# Nanobody mutations at a helix and strand site of UPF0248 protein HWN66_08020

This site posed a problem of mixed chemistry. On UPF0248 protein HWN66_08020, from a Candidatus Helarchaeota archaeon, a nanobody had to cover hydrophobic side chains while accommodating a positively charged helix face and an acidic stretch of strand and loop. None of the binders was made or assayed, and all structures and outcomes were computed.

Target sequence: MPESLIRKLLNRMKWDSKENISDYEITFLHRGIEPSNLKTYPADLIKEIKISYLLFMTEDQEEIVIPFHRIRRIYNKKTNQIIWEKQIE

Starting nanobody: QVQLQESGGGLVQAGGSLRLSCAASGRTFSNNPIGWFRQAPGKEREFVAAITWIDDNPKYVDSVKGRFTISRDNSKNTVYLEMNSLKPEDTAVYYCGATPVLRDDQSRTSYYDYWGQGTQVTVSS

Predicted starting complex, target first:
Amino acid sequence: MPESLIRKLLNRMKWDSKENISDYEITFLHRGIEPSNLKTYPADLIKEIKISYLLFMTEDQEEIVIPFHRIRRIYNKKTNQIIWEKQIE
Amino acid sequence: QVQLQESGGGLVQAGGSLRLSCAASGRTFSNNPIGWFRQAPGKEREFVAAITWIDDNPKYVDSVKGRFTISRDNSKNTVYLEMNSLKPEDTAVYYCGATPVLRDDQSRTSYYDYWGQGTQVTVSS
């Protein structure tokens, strides 16, 4: 089964020597976050990129699991540009 | 800002071949998904093919699969559409579009932020 496009992008951001993971933010659905149910984390908190989800490690040593289907956009802070966005149905 | 210029259109007999080029200038080209679209008189602009920088798995509309090939040469900031086995139904103005935003579906015209002027392809029967 082909690797998902978002997984390829996340791995490129984290492991490609020409990329700096601290340039990126990831926004995802998080129920109960007003007003939009959206939460944004710096991408340098990514601990692991699994087949279908991200593991984040916060500074408080809390693991947070984010399934790829909840990811809404990936933003590059250095260029001020959205680089990936979930399709709107 | 990205500027796009299509070239390579013309008149060709059915069964013939053409190669279209989409040359980019301005900001970094290699990080932009590129799509080819076409518009026949009286019709809406429709998707033909797209290529992204993240993988080598181009997308095509079904009516051109096996006949058209999209490819990219980053050293020349150019995307190509090689069109073989051309049919009169392929007659249209062909446009290339670019966007800085990667999406799973690259086929919607509303997703593209930059467009070229178009190049005419006419296929005679």

Residues were numbered sequentially along each chain, without an antibody numbering scheme. In the starting model, the binder's CDR2 loop faced the target helix: Trp53 and Ile54 packed against it, and Asp55 formed a salt bridge with target Lys8. CDR3 followed the target strand. Binder Leu102 made backbone hydrogen bonds with target Ile83 and Glu85, and binder Arg103 paired with the Glu85 side chain. Each mutant was built from and compared with the working design, the best sequence up to that point.

## Ile34Val

Ile34Val increased predicted affinity and entered the working design. Neither side chain at this CDR1 position touched the target consistently, so the contacts did not explain the gain. Valine, one carbon smaller but still branched and hydrophobic, may have suited the nanobody's own packing.

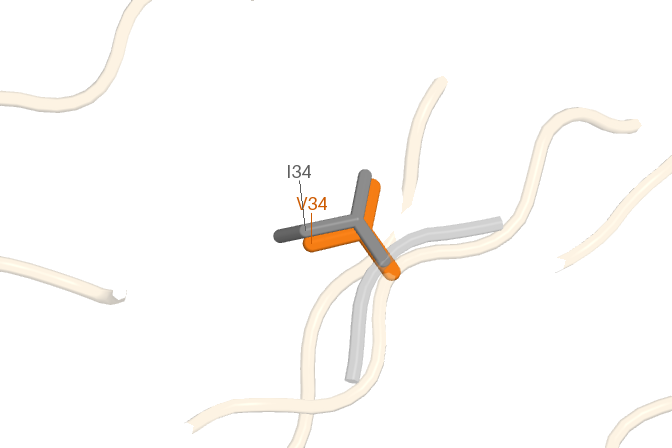
Ile34Val, with no target residue near enough to draw; close-ups show the old side chain in gray, the new in orange and target residues in blue. Here and below, any dashes link polar atoms that lie close in one sampled model; the text follows the consensus of the predictions, so the two can differ.

## Ile54Leu

The Ile54Leu mutant ranked lower and was not kept. In CDR2, leucine reached the same target helix residues as isoleucine: Leu5, Lys8, Leu9 and Arg12. However, the neighboring binder Asp55 stopped packing against Lys8. Because the two side chains are isomers, the result suggested that the position of the branch mattered to the local fit.

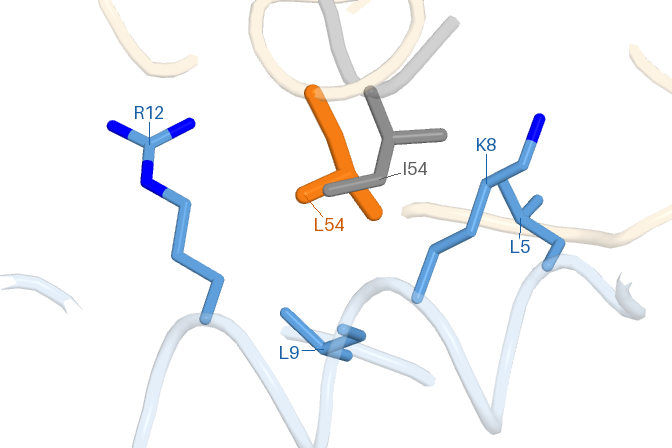
Ile54Leu beside target Leu5, Lys8, Leu9 and Arg12.

## Asp55Gln + Asp105Thr + Arg108Asn

With Asp55Gln + Asp105Thr + Arg108Asn, predicted affinity decreased sharply, and the mutant was discarded. Binder Asp55 had paired with target Lys8, while in CDR3 Asp105 had rested on target Gln87 and Arg108 had hydrogen-bonded to the Ile88 backbone. Three charges were removed at once, no reliable complex was obtained, and the loss could not be assigned to one mutation.

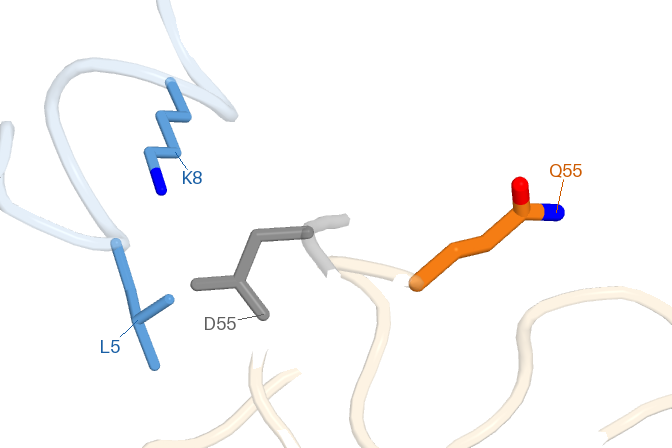
Asp55Gln near target Leu5 and Lys8, with the mutant overlaid on the working design's pose.

## Asn31Trp + Leu102Tyr + Arg103Asn

Asn31Trp + Leu102Tyr + Arg103Asn was expected to be a much weaker binder and was set aside. Asn31 in CDR1 had no lasting target contact, but Leu102 had packed against target Leu5, Leu9 and Trp84, and Arg103 had paired with Glu85. The mutant's placement was uncertain. Tyrosine may have crowded the hydrophobic cluster, and asparagine could not form a salt bridge, but these effects were not separated.

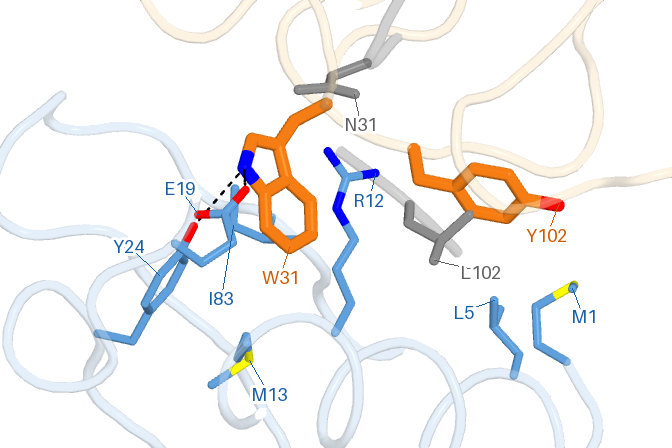
Leu102Tyr and Asn31Trp, with target residues including Leu5, Arg12, Met13 and Ile83.

## Trp53Ile + Pro100Tyr + Arg103His

Trp53Ile + Pro100Tyr + Arg103His underperformed by a wide margin in silico and was rejected. Binder Trp53 had covered target Leu9 and Arg12, Pro100 had lain against Gln81, and Arg103 had paired with Glu85. No dependable binding mode emerged. A smaller contact surface on the helix, a less constrained CDR3 and a shorter, largely neutral histidine were all possible causes.

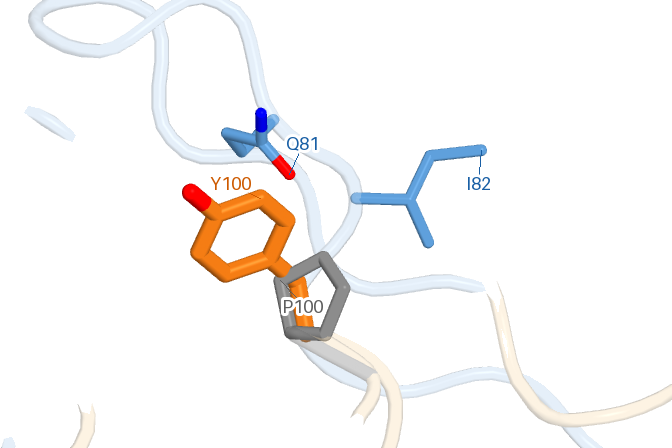
Pro100Tyr near target Gln81 and Ile82, with the mutant overlaid on the working design's pose.

## Val101Gly + Arg103Lys + Tyr111Met

The CDR3 mutant Val101Gly + Arg103Lys + Tyr111Met ranked far lower and was dropped. Binder Val101 had packed against target Ile82, Trp84 and Glu85, Arg103 had supplied the salt bridge, and Tyr111 had touched Gln87. The mutant could not be positioned reliably. Glycine offered no side chain to the strand and might have loosened the loop, although its own contribution was unresolved.

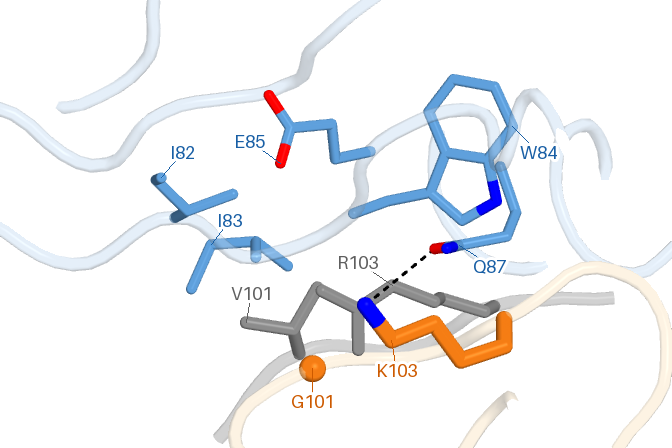
Val101Gly and Arg103Lys along target residues Ile82 to Glu85 and Gln87.

## Ile54Arg

Ile54Arg greatly decreased predicted affinity, so isoleucine stayed. It had nestled between the target's Leu5 and Leu9 and the side chains of Lys8 and Arg12, whereas the mutant had no well-defined placement. A long, positively charged residue was probably a poor match for both the leucines and their basic neighbors.

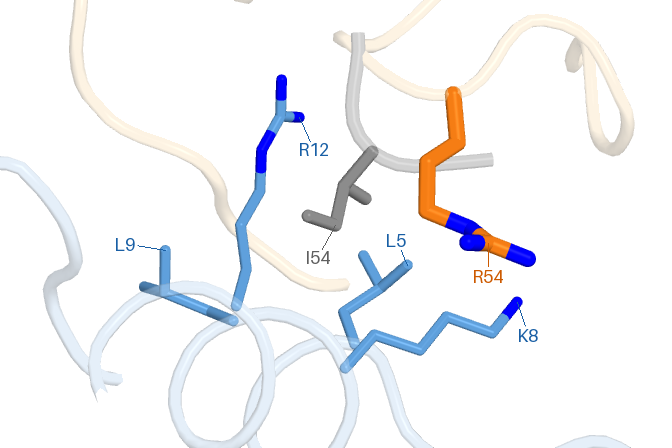
Ile54Arg near target Leu5, Lys8, Leu9 and Arg12, with the mutant overlaid on the working design's pose.

## Arg103Lys

Arg103Lys alone ranked far lower and was not adopted. Although lysine preserved the charge that had paired with target Glu85, the complex could no longer be modelled with confidence. Arginine's longer reach and flat guanidinium group, which can donate two hydrogen bonds to a carboxylate, may have mattered. This mutation was sufficient for a loss like that of the earlier triple mutant containing it.

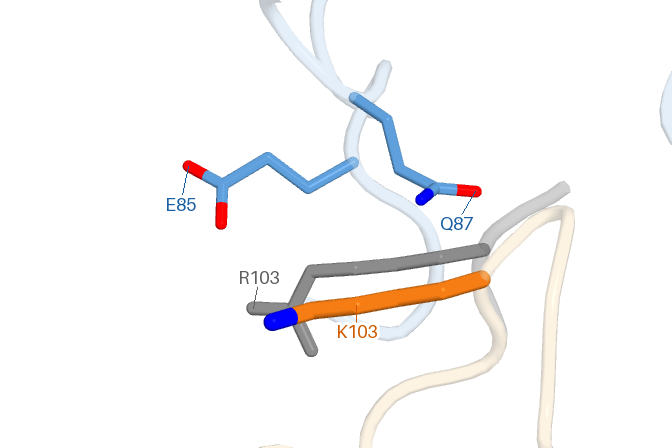
Arg103Lys near target Glu85 and Gln87.

## Ile54Met

Ile54Met was expected to be a far weaker binder and was discarded. Isoleucine's contacts with the target helix gave way to an uncertain arrangement, even though methionine is also hydrophobic. Taken with leucine and arginine, this suggested a preference for a compact side chain branched next to the backbone.

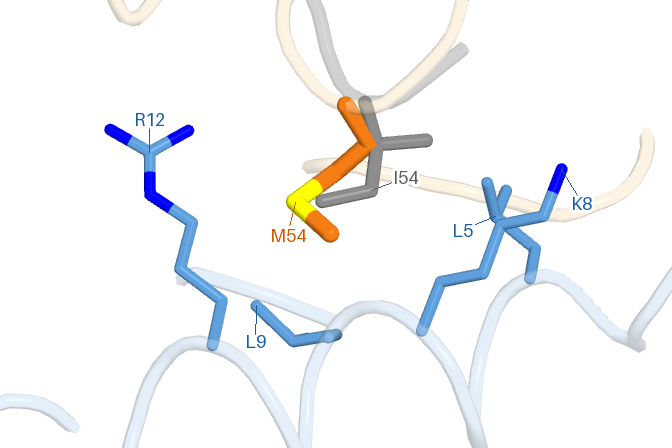
Ile54Met beside target Leu5, Lys8, Leu9 and Arg12.

## Asp104Ala

Predicted affinity fell steeply with Asp104Ala, which was rejected. The CDR3 aspartate had only grazed target Leu5 and Trp84, yet the mutant yielded no trustworthy complex. Such light contacts did not account for the loss. The carboxylate may have helped to shape the loop or complemented the target's positive charge.

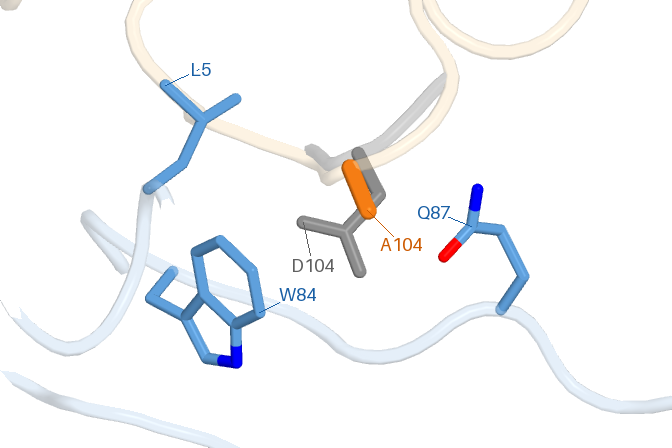
Asp104Ala near target Leu5, Trp84 and Gln87.

## Arg108Glu

Arg108Glu underperformed in silico, and arginine was retained. Binder Arg108 had hydrogen-bonded to the backbone of target Ile88, whereas glutamate made no persistent contact. Glutamate cannot donate such a bond, and its negative charge may also have been unfavorable near target Glu89.

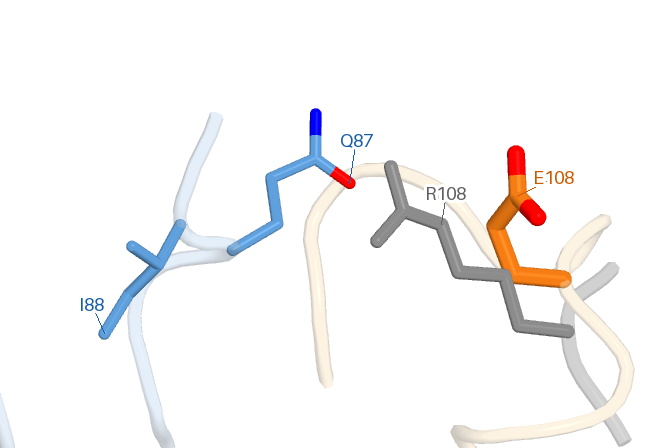
Arg108Glu near target Gln87 and Ile88.

## Arg103Thr

The Arg103Thr mutant ranked lower and was not kept. Short, neutral threonine could not reproduce the salt bridge with target Glu85, and the mutant's position was uncertain. The penalty was milder than with lysine, so charge alone did not explain the results here. Both were consistent with a specific preference for arginine.

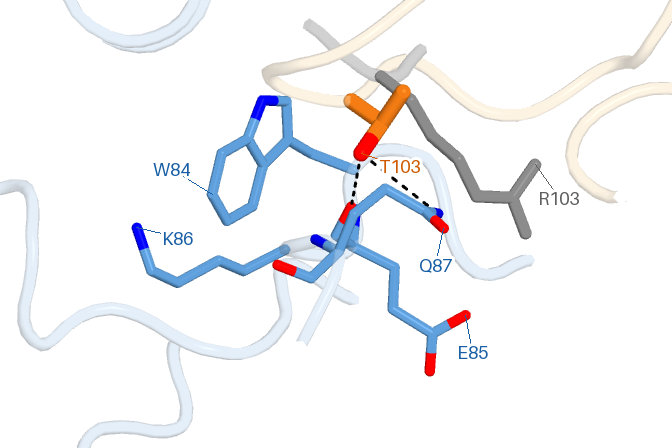
Arg103Thr near target Trp84, Glu85, Lys86 and Gln87.

## Asn31Asp + Asp105His + Tyr111Ser

Asn31Asp + Asp105His + Tyr111Ser decreased predicted affinity and was set aside. Binder position 31 remained without stable contacts. His105 still packed against target Gln87 and added a hydrogen bond through the backbone, while Ser111 replaced tyrosine's packing on Gln87 with a hydrogen bond. Binder Arg103 also reached Gln87, but Asp55 shifted its packing from target Lys8 to Leu5, and Pro100 left Gln81. The new polar contacts apparently did not compensate for the other changes, and no single mutation could be blamed.

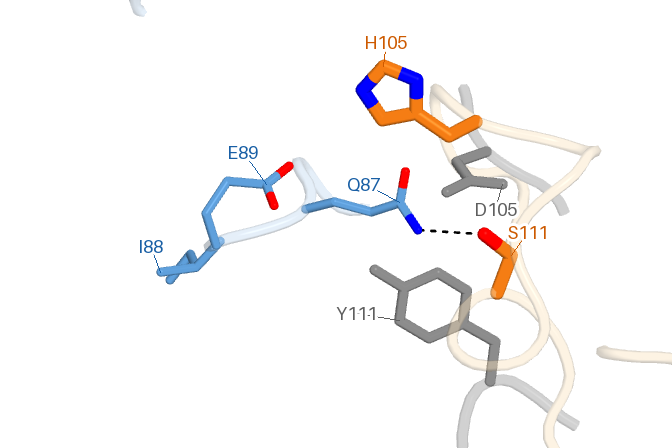
Asp105His and Tyr111Ser near target Gln87, Ile88 and Glu89.

## Asp104Ser

Asp104Ser ranked far lower, leaving the working design unchanged. As with alanine, replacing an aspartate that scarcely met target Leu5 and Trp84 left the complex poorly defined. A small polar group was not an adequate substitute, which supported a role for the carboxylate that direct contacts did not reveal.

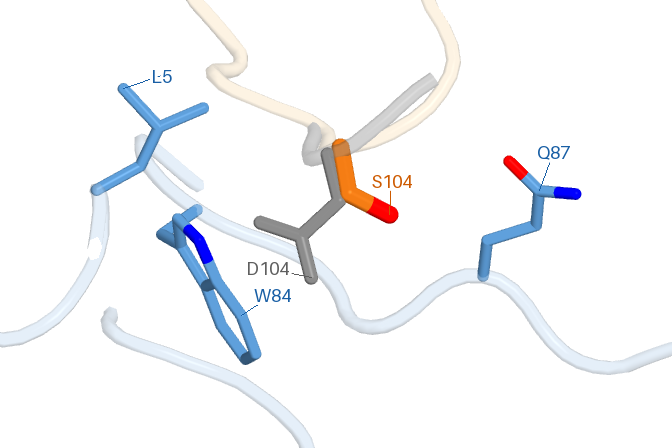
Asp104Ser near target Leu5, Trp84 and Gln87.

## Asp55Gln

Asp55Gln on its own was expected to be a weaker binder and was dropped. Aspartate had packed against target Lys8 and paired with its charge. Neutral glutamine could not form that salt bridge, and the mutant was not placed reliably. The loss was smaller than with Asp55Gln + Asp105Thr + Arg108Asn, suggesting that the CDR3 mutations had added to that penalty.

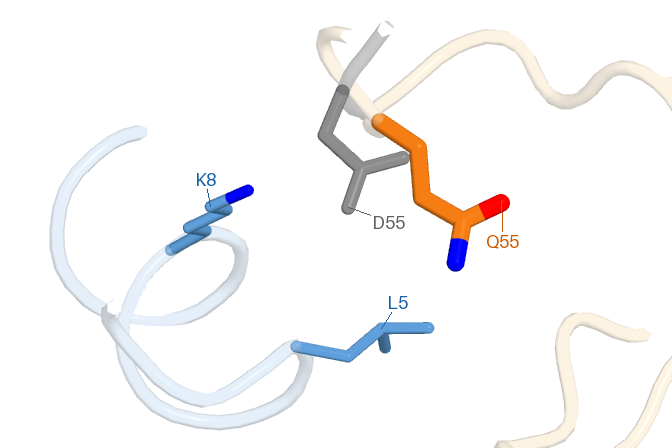
Asp55Gln near target Leu5 and Lys8.

## Asn32Tyr + Val101Ile + Tyr111Phe

Asn32Tyr + Val101Ile + Tyr111Phe outperformed the working design in silico, and all three mutations were carried forward. Position 32 in CDR1 had no sustained target contact before or after. Ile101 kept valine's contacts with target Ile82, Trp84 and Glu85, and Phe111 kept tyrosine's contact with Gln87. Isoleucine's extra carbon may have improved packing on the strand, and the tyrosine hydroxyl appeared dispensable, but the gain belonged to the combination.

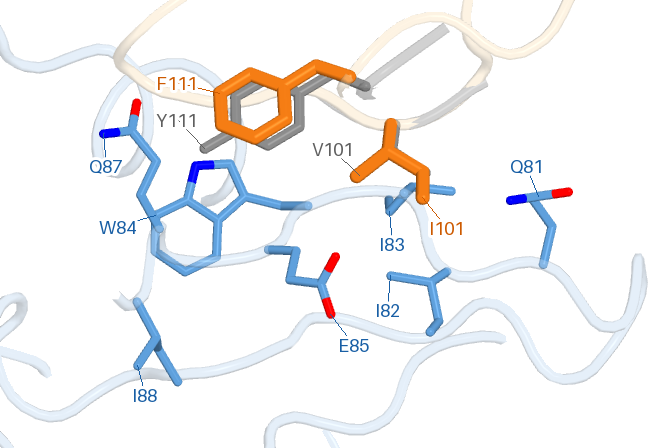
Val101Ile and Tyr111Phe, with target residues including Ile82, Trp84, Glu85 and Gln87.

## Pro33Val

Predicted affinity increased with Pro33Val, which joined the working design. Neither residue engaged the target consistently, so the contacts offered no explanation. Valine restored a backbone NH and favors extended conformations, and it may have helped CDR1 support the contacting loops.

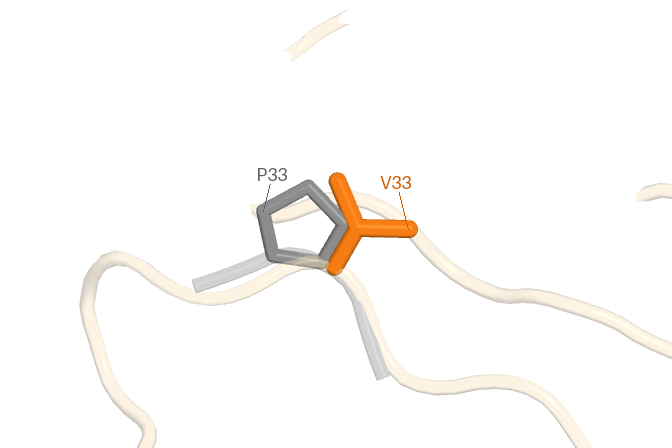
Pro33Val, with no target residue close enough to be shown.

## Asp105Pro

Asp105Pro ranked far lower and was rejected. Binder Asp105 by now only brushed target Gln87, and proline made no regular contact. That small change seemed insufficient to explain the result. Proline may instead have distorted CDR3 by restricting its backbone and removing an NH group.

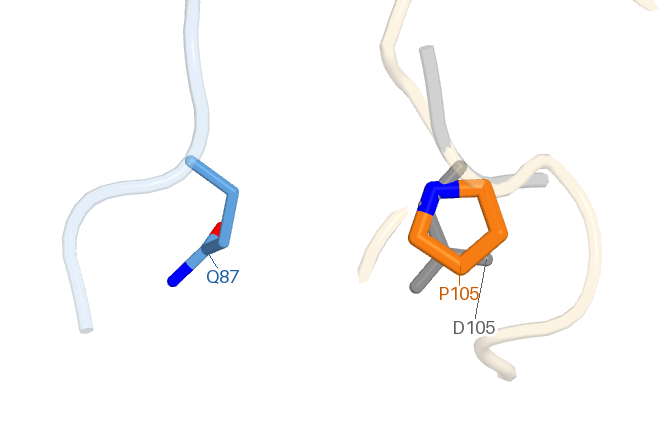
Asp105Pro near target Gln87.

## Gln106Asp

The Gln106Asp mutant underperformed in silico and was not adopted. Glutamine's marginal contact with target Leu5 disappeared, and binder Leu102 also lost its packing on Leu5. A third consecutive aspartate, following Asp104 and Asp105, may have shifted CDR3 away from the helix.

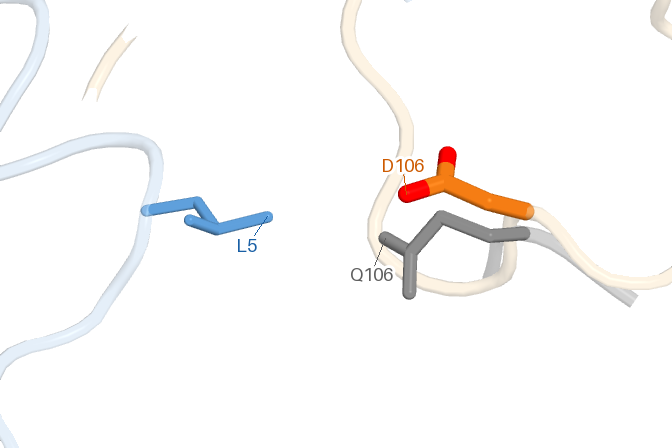
Gln106Asp near target Leu5.

## The resulting design

The best design carried Asn32Tyr + Pro33Val + Ile34Val + Val101Ile + Tyr111Phe and ranked far higher than the starting nanobody. Its interface was modelled with moderate confidence.

Final sequence: QVQLQESGGGLVQAGGSLRLSCAASGRTFSNYVVGWFRQAPGKEREFVAAITWIDDNPKYVDSVKGRFTISRDNSKNTVYLEMNSLKPEDTAVYYCGATPILRDDQSRTSFYDYWGQGTQVTVSS

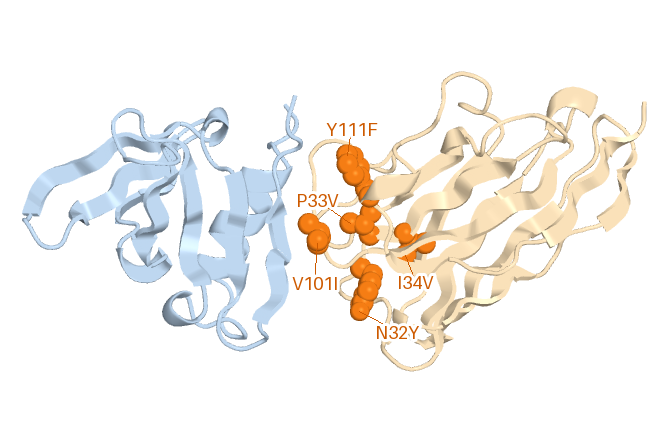
The final complex, with the target in pale blue, the binder in pale orange and the side chains that differ from the start as orange spheres.

## What the predictions favored

At the target helix, the predictions favored Ile54 against Lys8, Leu9 and Arg12, together with an acidic residue at binder position 55 to pair with Lys8. Binder Trp53 covered target Leu9, although it was never varied alone.

Along the target strand, the favored binder placed Pro100 on Gln81 and a branched hydrophobic residue at position 101 on Ile82, Trp84 and Glu85. Binder Leu102 linked helix and strand, packing on Leu5, Leu9 and Trp84 while hydrogen-bonding to the Ile83 and Glu85 backbone. Positions 100 to 102 were changed only in combinations, so these preferences were less certain. Single mutations supported arginine at 103, paired with target Glu85, and aspartate at 104, which finally packed on Trp84. At the target loop, an aromatic residue at 111 covered Gln87, and Arg108 formed a salt bridge with Glu89 in the final model.

The predictions argued against replacing Ile54, Arg103 or Asp104, even with similar residues at the first two, and against neutralizing Asp55, placing proline at 105 or adding acids at 106 or 108. They favored preserving the existing charge pairs and packing, with valines at CDR1 positions 33 and 34 just outside the interface.